# Mutating a minibinder against a DUF4232 protein

The target is a DUF4232 domain-containing protein from Intrasporangiaceae.

Target sequence: MPFLRASTATVEGAAGSRYLTIRLTNGSSSSCHMVGYPGVSIVARDRRSQVGAAANRDTSARPVGVTLPPHGSTTFVLRVTQALNYPATTCQPVDAYGYRIYPPGSRTALLLADPDLTGCAKPAVRLMVVRPVGIPAL

Starting binder: MYEIEFFLAPAEDGYVFLGFLFYDEDGNEENDIELGIAVPASIAAEAEAIAREIVERNPYISESDIEQFMKDIYDAVEAAEAAQ

Computed backbone of the complex, before any changes:
């Protein structure tokens, strides 16, 4: 069942980027299975509009299957480059509300707030790279 | 209790996002829930009609009923997609 919840477990900074470990928790009464990459997009302050391009996949990691019983959780890592590292004309920075997250293999999505997030409206600027669920942080 | 609002927005790869905002009854935005489903653009109008009918029938929902609400949406959209 696709009632998952997202939360930020940790945030680590590195020059020019933030690395978020995001936890997906099964809020359903039944087990769910997933394997692979979440879809992740930035959402504007209206909580509706997508800002810029979705995250690229980090294909250097080998996806593994994860089974989440009720209340079980898994994590994934999202690297987010700071939008203000780009010239304003290249990025067209936009204040963001947070992330829209599609669990692997799901067309259903959920919202995770991030009050510190700025997106780039220009889709040529790809700010984010996502790793598969269930892969330990590097 | 949550008050339900739906919307459509562009999504990736020829899809439209059919989104649902569940507004916290006390007005605390941090407690609001957003869920939704990416649907093929080719059935966006039918998906909108499905969402409108369901939300107009039940514009308020308890937290415990959200899972079934989303399952009902998903099943109806999937049926419409299969009928294309």
């Amino acid at each position: 069942m696709p009632f998952l919840r997202a939360s930020t477990a940790t945030v680590e900074g590195a020059a020019g980027s933030r690395y978020l470990t995001i936890r997906l928790t099964n809020g359903s009464s039944s087990s769910c299975h997933m394997v692979g990459y979440p879809g992740v997009s930035i959402v504007a302050r209206d909580r509706r509009s997508q800002v810029g391009a979705a995250a690229n996949r980090d294909t250097s990691a080998r996806p593994v299957g994860v089974t989440l019983p009720p209340h079980g959780s898994t994590t994934f890592v999202l690297r987010v480059t700071q939008a203000l590292n780009y010239p304003a004309t290249t990025c067209q920075p936009v204040d963001a509300y947070g992330y829209r997250i599609y669990p692997p293999g799901s067309r259903t999505a959920l919202l995770l707030a991030d009050p510190d997030l700025t997106g780039c409206a220009k889709p040529a600027v790809r700010l984010m790279v996502v790793r598969p669920v269930g892969i330990p942080a590097l | 209790m949550y008050e339900i609002e739906f919307f459509l927005a562009p999504a990736e790869d020829g899809y439209v996002f059919l989104g649902f905002l569940f507004y916290d009854e006390d007005g605390n935005e941090e407690n609001d829930i957003e869920l939704g489903i990416a649907v093929p653009a080719s059935i966006a109008a039918e998906a909108e009609a499905i969402a409108r009918e369901i939300v107009e029938r039940n514009p308020y929902i308890s937290e415990s009923d959200i899972e079934q609400f989303m399952k009902d949406i998903y099943d109806a959209v999937e049926a419409a997609e299969a009928a294309q």

Every structure and change in binding described here is a computed prediction, not a measurement.

## 1. Tyr23 to Arg

What does mutating the binder's Tyr23 to Arg do to its affinity for the target? Predicted affinity decreases. From the second strand, Tyr23 hydrogen-bonds to the target's Arg48; with arginine there, the model cannot place the binder reliably. A positive charge is probably unwelcome beside the target's Arg47 and Arg48, and tyrosine stays.

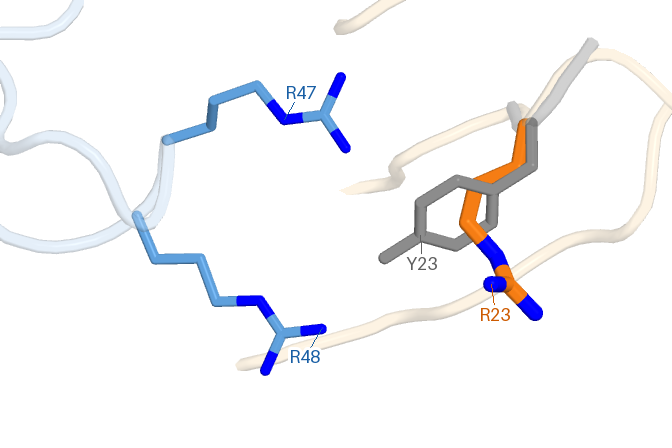
Tyr23 to Arg near the target's Arg47 and Arg48, with the old side chain in gray, the new one in orange and target residues in blue. Each close-up shows one of several predicted models, with close polar atoms joined by dashes; some don't hold up in repeat predictions, and the text doesn't count them.

## 2. Glu12 to Asp and Asn58 to Asp

Does the binder attach better after Glu12 to Asp and Asn58 to Asp? Yes, it is predicted to attach better. In the first strand, the shorter Asp12 keeps glutamate's hydrogen bond to the target's Gln50 but gives up its packing against Ala54. Loop position 58 has no lasting contact with the target before or after. The contacts do not explain the gain, and neither mutation can be credited alone. Both enter the best design so far.

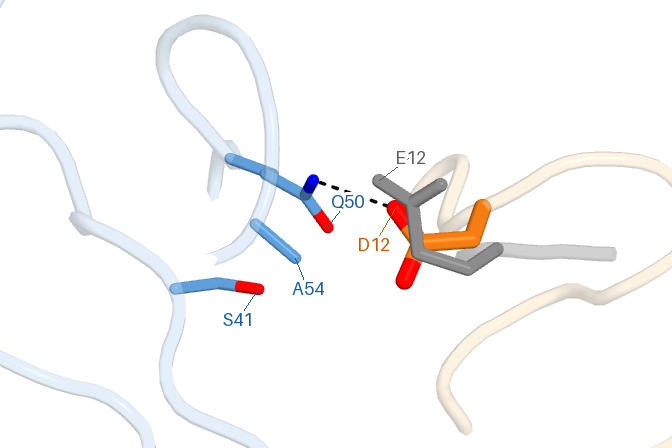
Glu12 to Asp, with the target's Ser41, Gln50 and Ala54.

## 3. Tyr23 to Arg

On this new background, does Tyr23 to Arg make a weaker binder? Yes, a much weaker one, by prediction. Here the tyrosine only grazes the target's Arg47 and Arg48, while the arginine puts its positive charge close to Arg47. With so little contact to lose, repulsion is the likelier cause, which also fits step 1. Tyr23 remains.

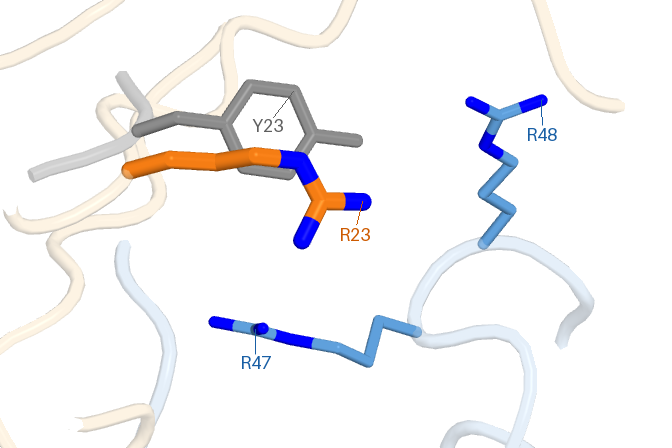
Tyr23 to Arg, with the target's Arg47 and Arg48.

## 4. Asp32 to Gly and Glu67 to Leu

Is binding tighter or looser after Asp32 to Gly and Glu67 to Leu? Far looser, the model predicts. The binder's loop residue Asp32 forms a salt bridge with the target's Arg47, and Glu67, in the second helix, rests against the target's Phe3 and Ser28 and hydrogen-bonds to the serine. The mutant has no dependable bound position. Neither new side chain can supply those polar interactions, so either loss could matter, and both mutations are dropped.

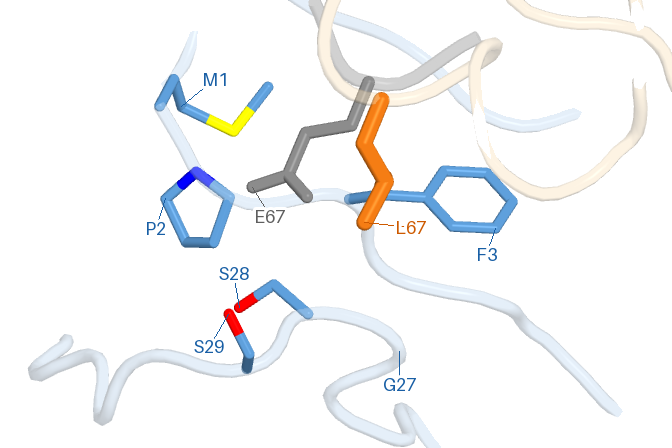
Glu67 to Leu, with the target's Met1, Pro2, Phe3, Gly27, Ser28 and Ser29.

## 5. Leu35 to Gln

Were the binder to carry Leu35 to Gln, how would it fare? Likely better than the best design so far, according to the prediction. In the third strand, Leu35 lies against the target's Phe3 and Leu110. Glutamine keeps the Phe3 contact and trades Leu110 for a hydrogen bond to the backbone of the target's Leu4. Elsewhere, the binder's Tyr15 comes to rest on the target's Arg107, and its Ile37 on Thr108, so the gain may owe something to a shift in the overall fit. Gln35 is carried forward.

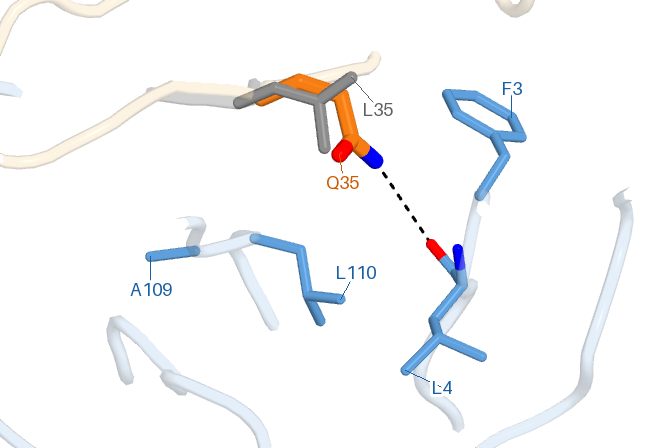
Leu35 to Gln, with the target's Phe3, Leu4, Ala109 and Leu110.

## 6. Gly36 to Tyr

How does Gly36 to Tyr affect affinity? Computed affinity falls sharply. The backbone of the binder's Gly36 hydrogen-bonds to that of the target's Ala109, pairing the third strand with a target strand. With tyrosine, no convincing complex emerges. Glycine has no side chain to accommodate, and a large ring probably keeps the strands apart. Glycine stays.

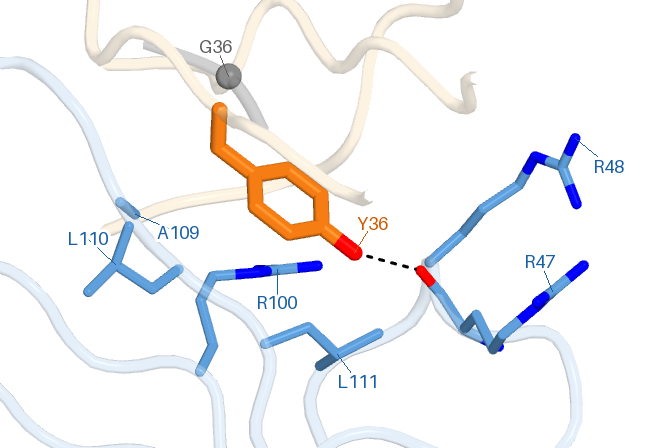
Gly36 to Tyr, with the target's Arg47, Arg48, Arg100, Ala109, Leu110 and Leu111.

## 7. Ala38 to Lys

Would you expect the binder to attach better after Ala38 to Lys? It is predicted to attach far less well. Further along the third strand, Ala38 sits against the target's Tyr102 and hydrogen-bonds through its backbone to Arg107. Lysine preserves the Tyr102 contact and the backbone pairing, but some hydrogen bonding to Arg107 goes, as does Tyr15's packing on it. A long, positive side chain plausibly suits this spot beside an arginine poorly. Alanine is kept.

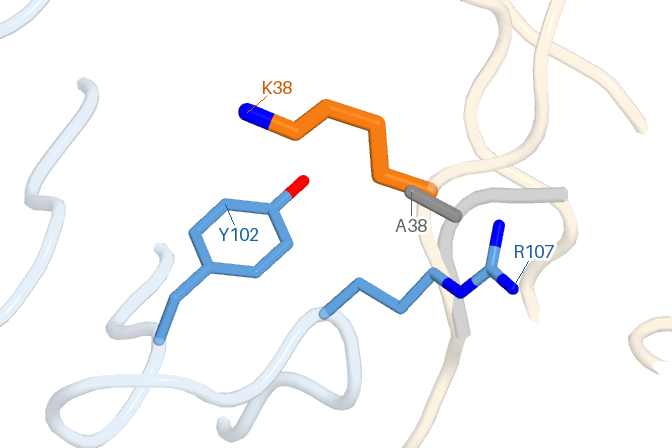
Ala38 to Lys, with the target's Tyr102 and Arg107.

## 8. Leu21 to Asn and Ala38 to Tyr

Do Leu21 to Asn and Ala38 to Tyr weaken the binder? Yes, greatly, in the prediction. The second strand's Leu21 only brushes the target's Arg47 and Arg48, while Ala38 meets Tyr102 and Arg107. After the mutations, the binder's placement is uncertain. Limited room at position 38 would fit both this step and the previous one, though Asn21 may share the blame. Neither is retained.

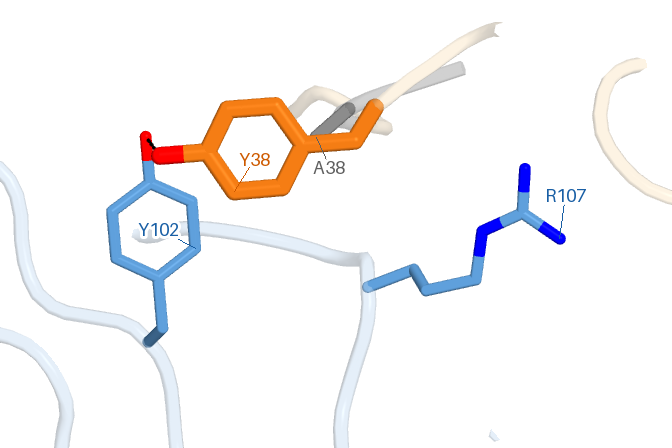
Ala38 to Tyr, with the target's Tyr102 and Arg107.

## 9. Glu34 to Val

Tighter or looser after Glu34 to Val? Tighter, as modelled. In the third strand, Glu34 makes a salt bridge with the target's Arg100, packs against Leu111 and hydrogen-bonds to its backbone. Valine loses the salt bridge but still packs on Leu111, and the backbones of these residues pair. The binder also gives up Tyr15's contact with Arg107 and some of Ala38's hydrogen bonding to it. Valine's branched, nonpolar side chain favors strands, which may outweigh these losses. Val34 joins the best design so far.

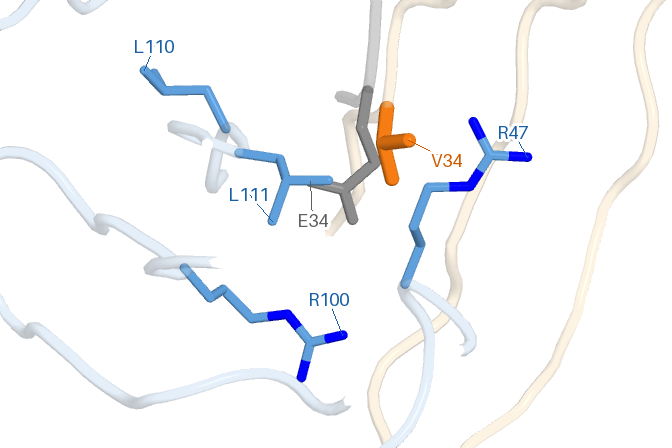
Glu34 to Val, with the target's Arg47, Arg100, Leu110 and Leu111.

## 10. Glu29 to Lys and Ile66 to Trp

How would a binder with Glu29 to Lys and Ile66 to Trp compare with the best design so far? It is predicted to do far worse. The binder's loop residue Glu29 lies against the target's Arg47 and forms a salt bridge with it, whereas lysine finds no stable partner. In the second helix, Trp66 touches the target's Phe3, as isoleucine does. The charge reversal is the more obvious suspect, but tryptophan's bulk cannot be ruled out. Both are discarded.

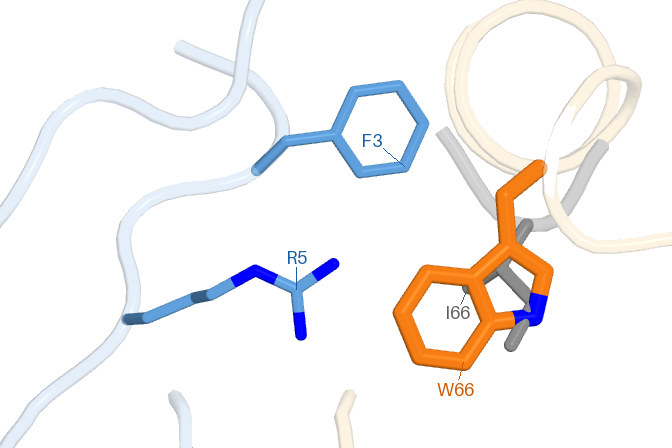
Ile66 to Trp, with the target's Phe3 and Arg5.

## 11. Ala11 to Met and Glu67 to Lys

What happens to affinity with Ala11 to Met and Glu67 to Lys? Predicted affinity drops steeply. Ala11, in the first strand, just reaches the target's Gln50, and Glu67 holds its contacts with Phe3 and Ser28. The model finds no trustworthy arrangement for the mutant. As in step 4, replacing Glu67 accompanies a large loss, suggesting that its hydrogen bond matters, although each time another mutation comes with it. The design stays as it is.

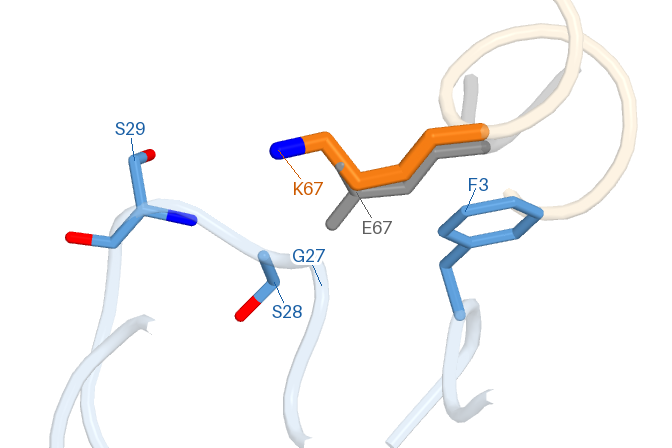
Glu67 to Lys, with the target's Phe3, Gly27, Ser28 and Ser29.

## 12. Phe7 to Gln and Gln35 to Phe

Does the binder hold on better after Phe7 to Gln and Gln35 to Phe? No, it is expected to hold on much less well. The first strand's Phe7 lies against the target's Arg48, and Gln35 against the target's Phe3; once both change, the binding geometry is unresolved. Aromatic rings pair well with arginine, so losing Phe7 may be costly, and a rigid ring may also crowd position 35. Neither mutation is kept.

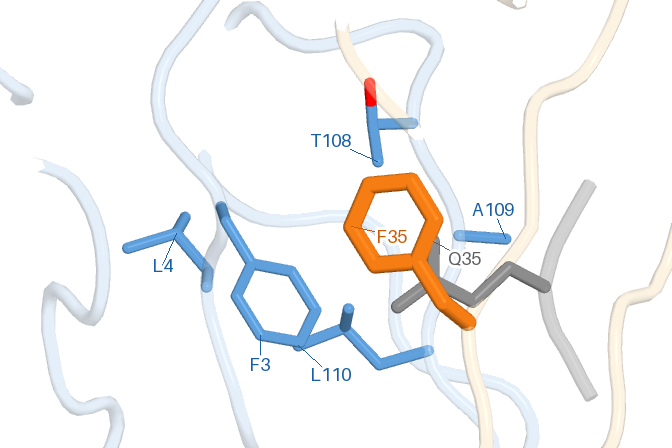
Gln35 to Phe, with the target's Phe3, Leu4, Thr108, Ala109 and Leu110.

## 13. Glu5 to Ser and Ala9 to Leu

Is this a weaker binder with Glu5 to Ser and Ala9 to Leu? Yes, far weaker by computation. Both sit in the first strand, where Glu5 forms a salt bridge with the target's Arg48 and Ala9 skims the same residue. The mutant cannot be positioned with confidence. Serine removes the charge and leucine adds bulk, and either might unsettle the fit around Arg48. Both are set aside.

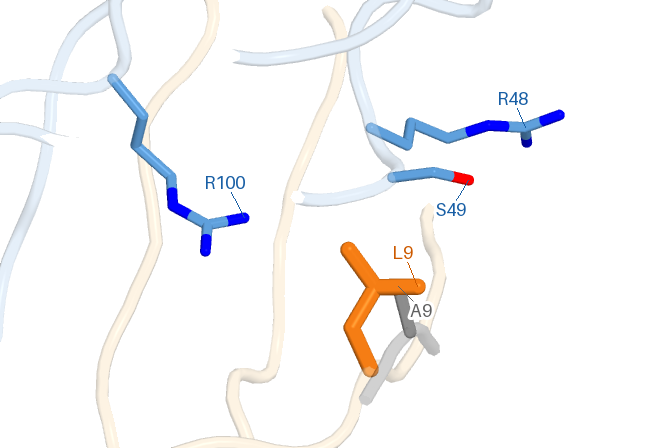
Ala9 to Leu, with the target's Arg48, Ser49 and Arg100.

## 14. Leu21 to Phe

Does Leu21 to Phe tighten or loosen binding? The prediction is much looser binding. Leucine hardly meets the target's Arg47 and Arg48, while phenylalanine packs against both, so the contacts alone do not explain the result. Perhaps the ring disturbs how these arginines meet their other partners on the binder. More contact need not mean a better design, and Leu21 stays.

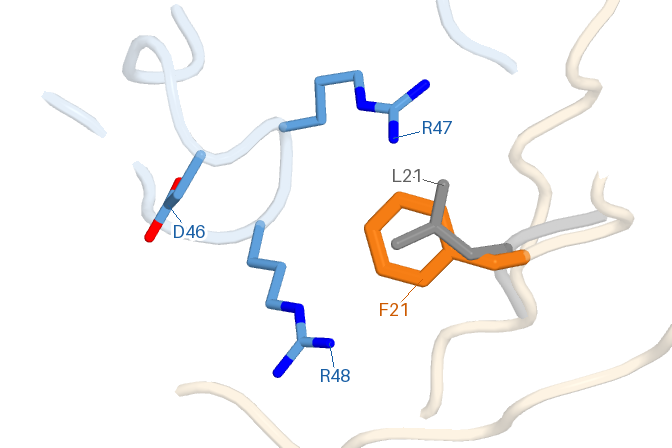
Leu21 to Phe, with the target's Asp46, Arg47 and Arg48.

## 15. Phe17 to Tyr

Were the binder to carry Phe17 to Tyr, how would it do? Likely worse than the best design so far, the model says. From the second strand, Phe17 nestles against the target's Arg100, Tyr102 and Ala109. Tyrosine keeps Arg100 and Tyr102 but loses Ala109. Its hydroxyl gains no hydrogen bond to the target and may push the ring out of a snug position. Phenylalanine is retained.

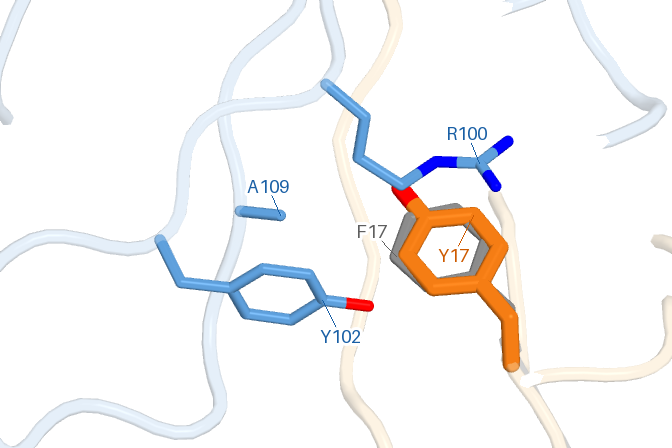
Phe17 to Tyr, with the target's Arg100, Tyr102 and Ala109.

## 16. Gln35 to Leu and Tyr74 to Ile

What effect do Gln35 to Leu and Tyr74 to Ile have on affinity? Predicted affinity increases. Gln35 touches the target's Phe3, whereas the restored leucine packs on Thr108 and Leu110. In the second helix, Tyr74 touches the target's Met1, whereas isoleucine lies against Arg107. The binder's Glu78 gains a salt bridge with Arg107, and Ala38 swaps its pairing with that residue's backbone for a different hydrogen bond to it.

The binder seems to settle more closely around Arg107, though neither mutation can claim the gain alone. Since glutamine beats leucine in step 5, the preference at position 35 may depend on its surroundings. Both mutations are kept.

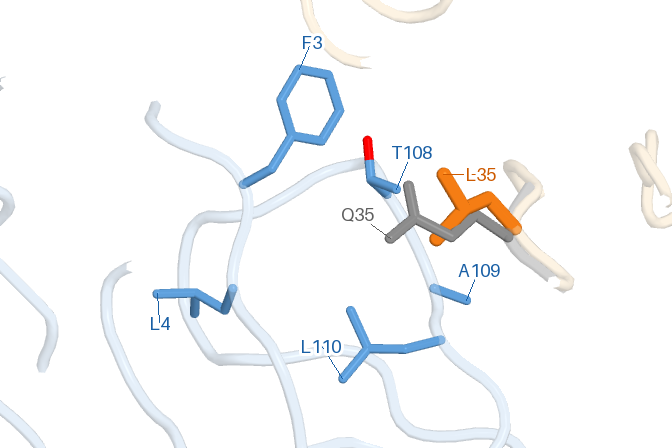
Gln35 to Leu, with the target's Phe3, Leu4, Thr108, Ala109 and Leu110.

## What the target asks of a binder

The best design overall comes from step 16 and is predicted to bind far better than the start, with a confidently modelled interface. It carries Glu12 to Asp, Glu34 to Val, Asn58 to Asp and Tyr74 to Ile, with position 35 back at leucine.

Final binder: MYEIEFFLAPADDGYVFLGFLFYDEDGNEENDIVLGIAVPASIAAEAEAIAREIVERDPYISESDIEQFMKDIIDAVEAAEAAQ

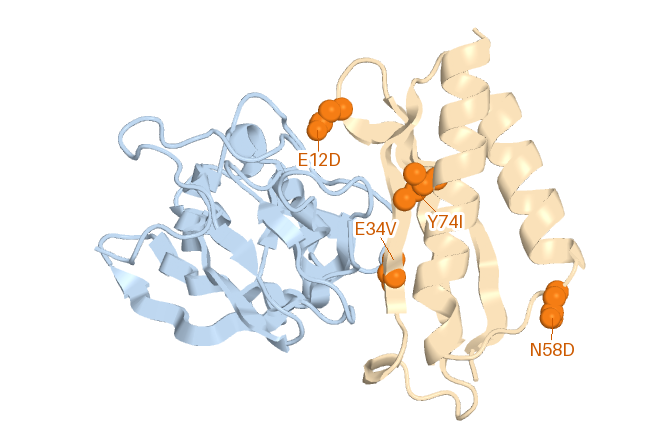
The final complex, with the target in pale blue, the binder in pale orange and side chains that differ from the start as orange spheres.

The predictions favor a binder strand laid along the target's Arg107 to Leu111, with nonpolar Val34, Leu35 and Ile37, glycine at 36 and a small alanine at 38. Next to it, the plain ring of Phe17 suits the target's Arg100, Tyr102 and Ala109.

They also favor surrounding the target's arginines with acids and packing partners: Glu29 and Asp32 for Arg47; Glu5, Phe7 and Tyr23 for Arg48; and Ile74, Glu78 and Glu81 for Arg107. The binder's Asp12 and Glu67 supply hydrogen bonds to the target's Gln50 and Ser28, and Glu67 also rests on Phe3. Support for several of these comes only from paired mutations or modelled contacts, and not every salt bridge is needed, as Val34 shows.

What the predictions disfavor is positive charge near those arginines, as at binder positions 23 and 38 and probably 29, along with larger side chains at 21, 36 and 38 and an added hydroxyl at 17.